The binder, a nanobody, covered a patch on a bleomycin resistance family protein where an arginine-bearing helix met several loops and short stretches of strand. The surface offered hydrophobic side chains, charges of both signs and exposed backbone. All structures and binding outcomes here were computed rather than measured.

Target sequence: MATLPTNIEMIDAIVCVSDLSRAVRYYTNVLGFDPPMWTTDDFTSVSLAGHGIYLAQRQQGQPGSWIWVGVGDVRALHDLSAERGAIIRMPPTNCPWALKLHVEDPDGNVLRFGSDPD

Starting nanobody: QVQLVESGGALVQPGGSLRLSCAASGFKVSNGSFRWYRQAPGKEREWVAGMNQGGSSTSYEDSVKGRFTISRDDARNTVYLQMNSLKPEDTAVYYCNVFDPETYWGQGTQVTVSS

Predicted complex (target, then binder):
Amino acid sequence: MATLPTNIEMIDAIVCVSDLSRAVRYYTNVLGFDPPMWTTDDFTSVSLAGHGIYLAQRQQGQPGSWIWVGVGDVRALHDLSAERGAIIRMPPTNCPWALKLHVEDPDGNVLRFGSDPD
Amino acid sequence: QVQLVESGGALVQPGGSLRLSCAASGFKVSNGSFRWYRQAPGKEREWVAGMNQGGSSTSYEDSVKGRFTISRDDARNTVYLQMNSLKPEDTAVYYCNVFDPETYWGQGTQVTVSS
């Protein structure tokens, strides 16, 4: 099959939140995302190592999205984020294809972190 | 100041039922996600059930699916955990938890399932 007829510059999720300021503080201070480079009243982006997600207040569906985040060391991430007050849904749990960690945000969206299995 | 007060924990026999309550103040239960954790003696605190901000999605840890139901009463500003078909392994202190603007826990309520 042919490639698409245009350059694709990014694909980023839009995560619905009920309070943008609260969400930005959680993603940056608790989960370690880089702070937004720009913000509107109800929309912004946070990033981790240049990989962004958008946070949208009340205009882009309902909370409850799941986002996969591949990382080098799930246990190190868990220990630091839990110490900072992360909402741990599933602690580091090994399966045949990944070591997994599920972390919620304040609205019930889930970040599913994964690294190589044990 | 956000405050969470759990109640309804008791001693029950296997197969019994309990309803736990978590009364909130300083926080509307409709403003964010809400969840229950439990901690058995000598174990780490584990997530049990959660509800998203809109109330449209609930989720449960595998061992409690079909037995436990999370719900919320916005008028009373209270979250519930209905626990049916209780087993000895459900014995724990149960905590409710919110994040707004930071993490808050209640004091916990003891559930003991024993014959």

Residues are numbered sequentially along each chain, not by an antibody scheme, and every replacement was made in the binder.

## Round 1: F27D and F99H

Phe27 in CDR1 grazed target Arg22, while Phe99 in CDR3 lay against target Tyr26, Val30, Ile87 and Pro106. The variant showed a large predicted loss in affinity, and the starting design stayed. No reliable pose emerged. Polar histidine may have suited that hydrophobic patch poorly, but either replacement could have been responsible.

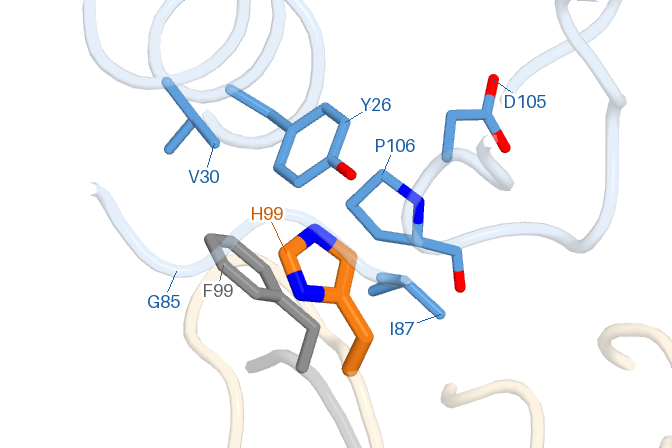
F99H is laid onto the earlier pose near target Tyr26, Val30, Ile87 and Pro106, with the old side chain gray, the new one orange and target residues blue. These views use one predicted model apiece and draw its polar contacts as dashes; the text follows the consensus of the predictions, so the two can differ.

## Round 2: Q53E and S56H

In CDR2, Gln53 rested on target Ser18 and Asp107 and shared a backbone hydrogen bond with the latter; Ser56 brushed target Gln62. Predicted affinity went sharply down, and the pair was dropped. The binder could not be placed with confidence. Repulsion between glutamate and target Asp107 was one plausible cause.

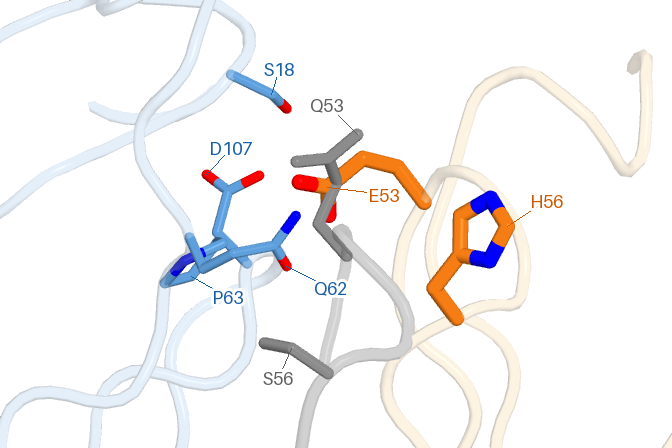
Q53E and S56H are shown with target Ser18, Gln62, Pro63 and Asp107.

## Round 3: Q53L

Gln53, beside target Ser18 and Asp107, now changed alone. Q53L was predicted to weaken binding greatly and was not kept. The pose became uncertain, suggesting that this polar spot suited a neutral amide better than a branched hydrocarbon.

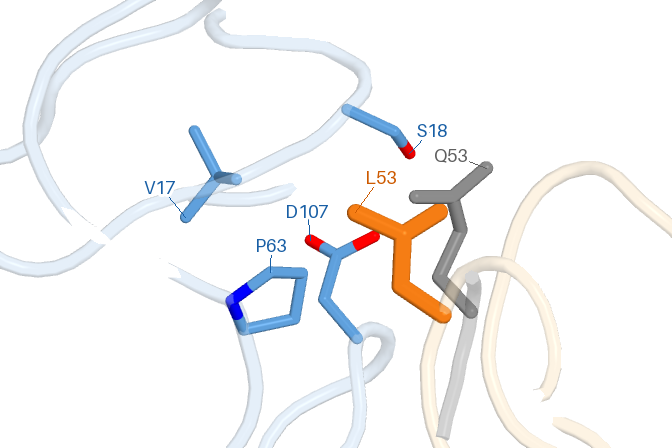
Q53L is shown with target Val17, Ser18, Pro63 and Asp107.

## Round 4: N31D and F99Y

Asn31 in CDR1 hydrogen-bonded through its backbone to target Ser18 and Arg22, and Phe99 occupied the hydrophobic patch. Modelled binding seemed weaker than for the best design so far, which stood. Asp31 kept both bonds, and Tyr99 contacted target Tyr26, Ile87 and Pro106 but not Val30. So small a difference did not reveal which replacement was costly.

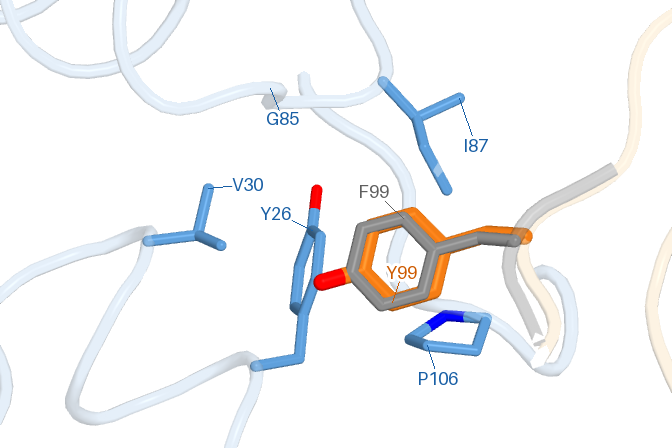
F99Y is shown with target Tyr26, Val30, Ile87 and Pro106.

## Round 5: N31Y

Tyrosine replaced Asn31, whose backbone engaged target Ser18 and Arg22. The result was a large computed loss in affinity, and the variant was set aside. It had no dependable pose. The contacts offered no explanation, though a bulky ring might have altered the loop's shape.

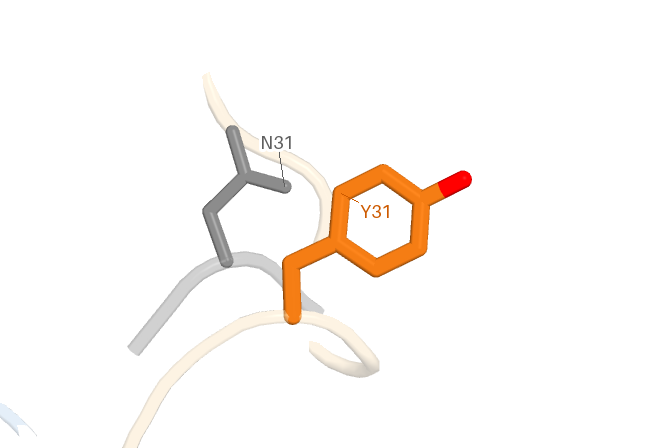
N31Y is shown, with no target residue close enough to draw.

## Round 6: S33H and S59G

Ser33 in CDR1 touched target Asp107 and hydrogen-bonded to the backbone of target Pro106 through both backbone and hydroxyl. Ser59 in CDR2 hydrogen-bonded to target Arg89. The affinity prediction fell steeply, and neither was retained. Placement was unreliable; histidine may have crowded the target loop, while glycine lacked the hydroxyl for that arginine.

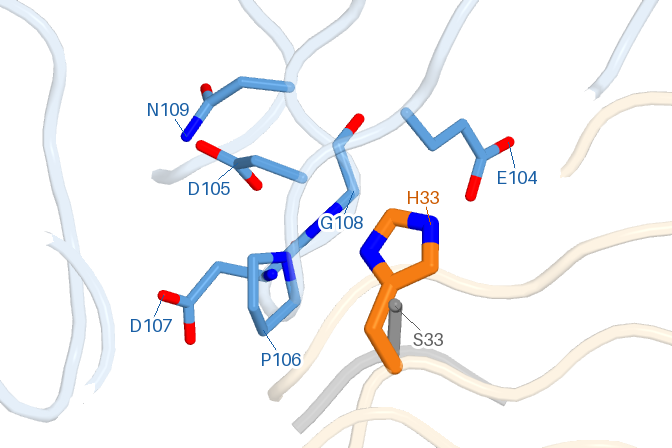
S33H is laid onto the earlier pose beside target Glu104 through Asn109.

## Round 7: F27L

Phe27, in only glancing contact with target Arg22, became leucine. F27L greatly weakened predicted binding and was discarded. No convincing complex formed, which that faint contact hardly explained. Perhaps the aromatic ring supported the fold of CDR1.

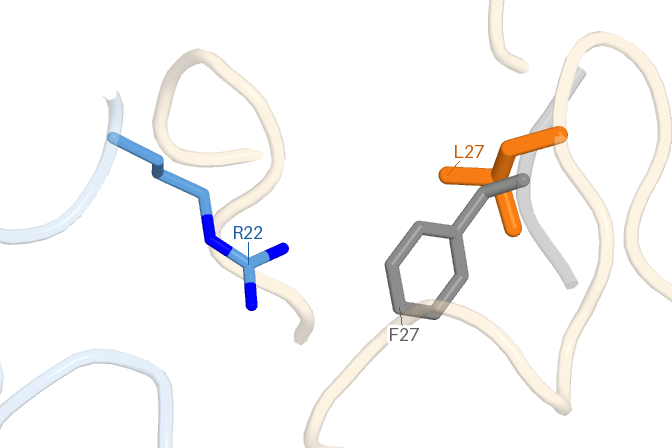
F27L is shown with target Arg22.

## Round 8: S33D

Aspartate replaced Ser33 against target Pro106 and Asp107. Predicted binding looked far weaker than for the best design so far, so serine stayed. The pose was unresolved. A carboxylate would probably have been unwelcome so near backbone carbonyls and the target's acidic residues.

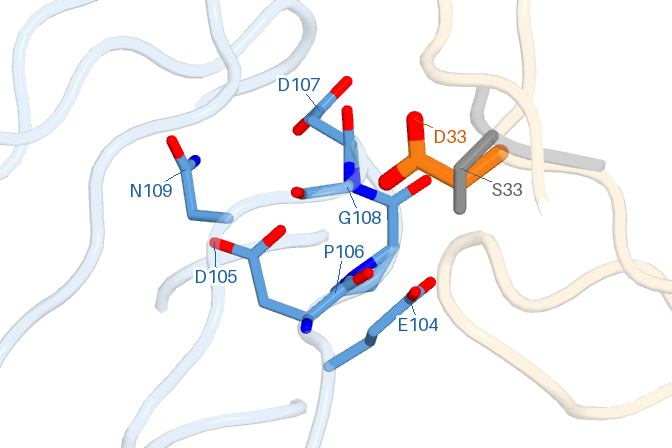
S33D is laid onto the earlier pose beside target Glu104 through Asn109.

## Round 9: D100Y

Asp100 in CDR3 lay against target Arg22 and formed a salt bridge with it. The tyrosine variant showed a large predicted loss in affinity and was rejected. It found no trustworthy pose, plausibly because the charge pair had helped anchor CDR3 to the helix.

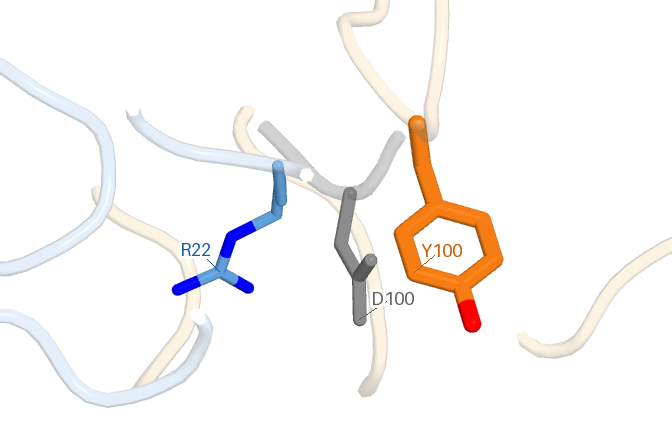
D100Y is shown with target Arg22.

## Round 10: G32D and F99N

Gly32 in CDR1 skimmed target Arg22, Pro106 and Asp107, while Phe99 covered the hydrophobic patch. Computed affinity dropped a long way, and both were abandoned. With the pose uncertain, crowding at position 32 and loss of the ring at 99 remained possible causes.

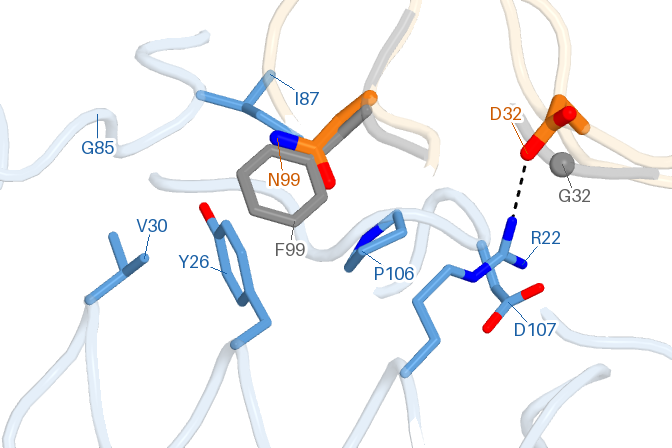
G32D and F99N are shown with target Arg22, Tyr26, Ile87, Pro106 and Asp107.

## Round 11: F27M and S56I

Phe27 and Ser56 made marginal contacts with target Arg22 and Gln62, respectively. These replacements were predicted to weaken binding severely and went no further. No firm pose appeared. As with leucine, methionine may have been a poor structural substitute for the ring, although isoleucine could have contributed.

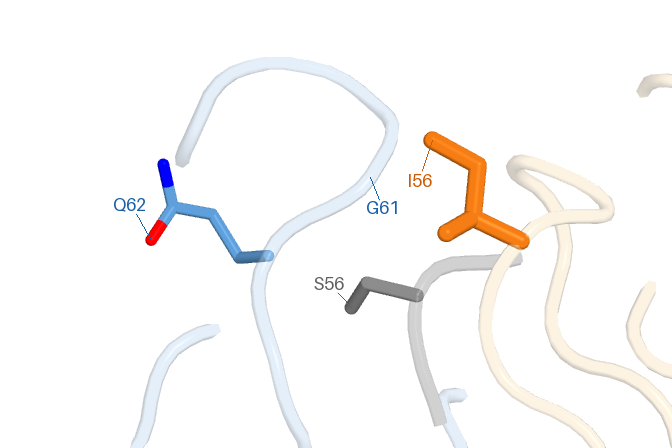
S56I is shown with target Gly61 and Gln62.

## Round 12: N31Q and P101L

Asn31 bonded through its backbone to target Ser18 and Arg22, and Pro101 in CDR3 just reached target Arg25. Expected binding strength was far below that of the best design so far, still the starting nanobody. The complex was poorly defined; either loop might have been disturbed.

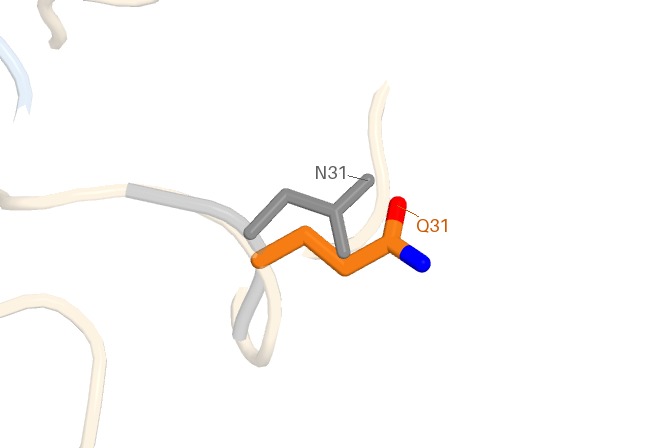
N31Q is laid onto the earlier pose, with no target residue near enough to draw.

## Round 13: S33A and N52G

Ser33 sat against target Pro106 and Asp107, and Asn52 in CDR2 hydrogen-bonded to the backbone of target Pro63. The variant showed a predicted gain in affinity and became the best design so far.

Ala33 lost the hydroxyl's bond but kept the backbone bond to target Pro106 and the contact with Asp107. Gly52 only brushed target Asp107 and Gly108. Binder Arg35, already salt-bridged to target Glu104, now also leaned on it and hydrogen-bonded to the backbone of target Asp105. The smaller residues may have let the surfaces settle together, though neither could be credited separately.

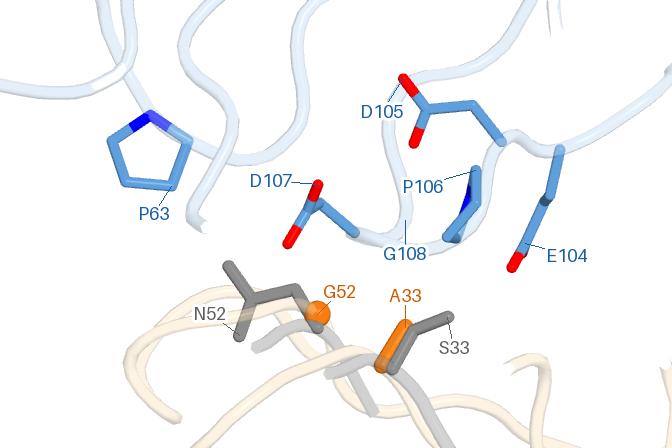
S33A and N52G are shown with target Pro63 and Glu104 through Gly108.

## Round 14: F99I

In the updated design, Phe99 contacted target Tyr26, Ile87 and Pro106. With isoleucine, predicted affinity went down, so phenylalanine stayed. Ile99 kept those partners; binder Tyr37 and Thr103 gained contact with target Ile87, and binder Pro101 with target Arg25. The added contacts did not explain the loss, but a flat ring may have fitted better than a branched chain.

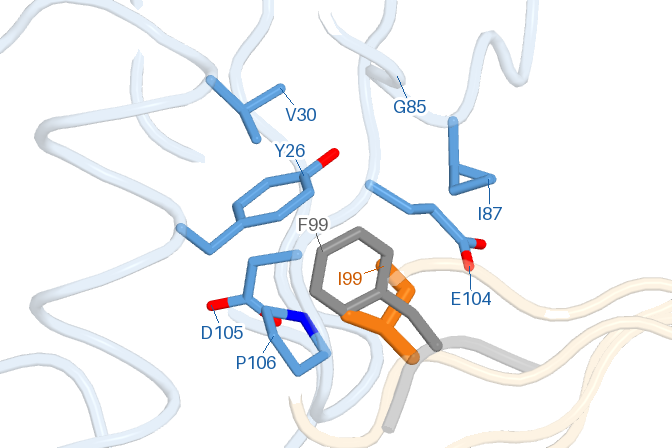
F99I is shown with target Tyr26, Val30, Ile87 and Pro106.

## Round 15: F99Y

Phe99, still against target Tyr26, Ile87 and Pro106, became tyrosine. F99Y improved predicted binding and was carried forward. Tyr99 had the same partners, leaving the gain unexplained, though its hydroxyl may have suited the patch's edge. The loss in round 4 therefore probably reflected N31D or the earlier background.

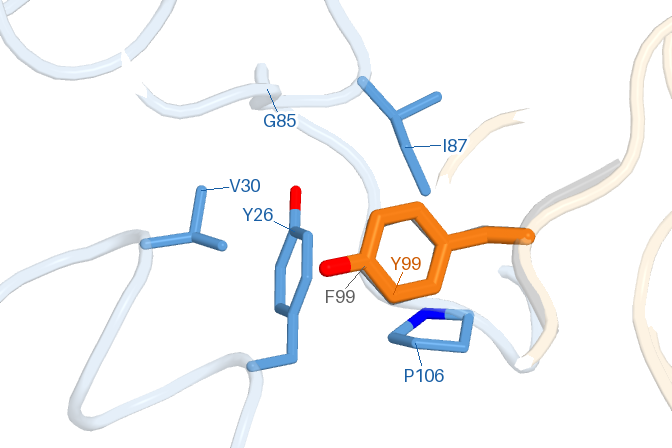
F99Y is shown among target Tyr26, Val30, Gly85, Ile87 and Pro106.

## Round 16: P101D and T103S

In CDR3, Pro101 lightly touched target Arg25, and Thr103 had no persistent target contact. Modelled binding seemed stronger than for the best design so far, and both replacements were kept. Asp101 formed a salt bridge with target Arg25, while Ser103 stayed unengaged. Binder Asp100 lost its packing against target Arg22 but retained its salt bridge. The new charge pair was a plausible contributor, though it was not tested alone.

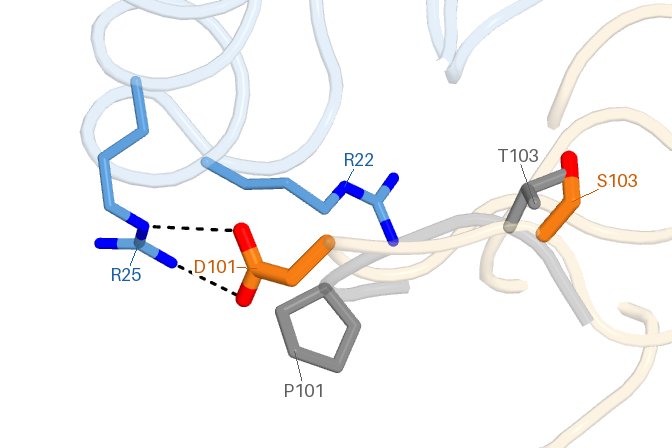
P101D and T103S are shown with target Arg22 and Arg25.

## What this target favored

The best design overall carried S33A, N52G, F99Y, P101D and T103S. It had a confidently modelled interface and was predicted to bind far better than the start.

Final nanobody: QVQLVESGGALVQPGGSLRLSCAASGFKVSNGAFRWYRQAPGKEREWVAGMGQGGSSTSYEDSVKGRFTISRDDARNTVYLQMNSLKPEDTAVYYCNVYDDESYWGQGTQVTVSS

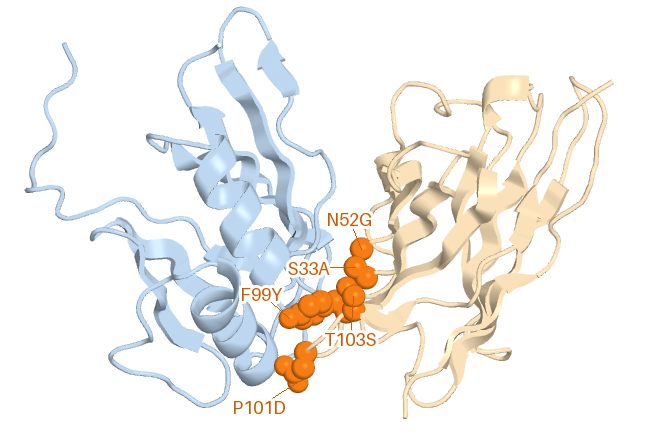
The whole complex is shown with the target pale blue, the binder pale orange and the changed side chains as orange spheres.

The predictions favored an aromatic ring at binder position 99, preferably tyrosine, over target Tyr26, Ile87 and Pro106, with aspartates at 100 and 101 facing target Arg22 and Arg25. Along the target's acidic stretch from Glu104 to Asp107, they favored small residues at binder positions 33 and 52, tested together, and neutral Gln53. Binder Arg35 engaged that same stretch, Tyr37 bonded to the backbone of target Ile88, and Trp47 and Ser59 met target Arg89, although none of these was varied alone.

The predictions argued against acid, and probably bulk, at binder position 33, against leucine and probably glutamate at 53, and against trading Asp100 for a neutral ring. They also favored keeping binder Phe27 and Asn31, whose side chains scarcely engaged the target but may have shaped the loop that did.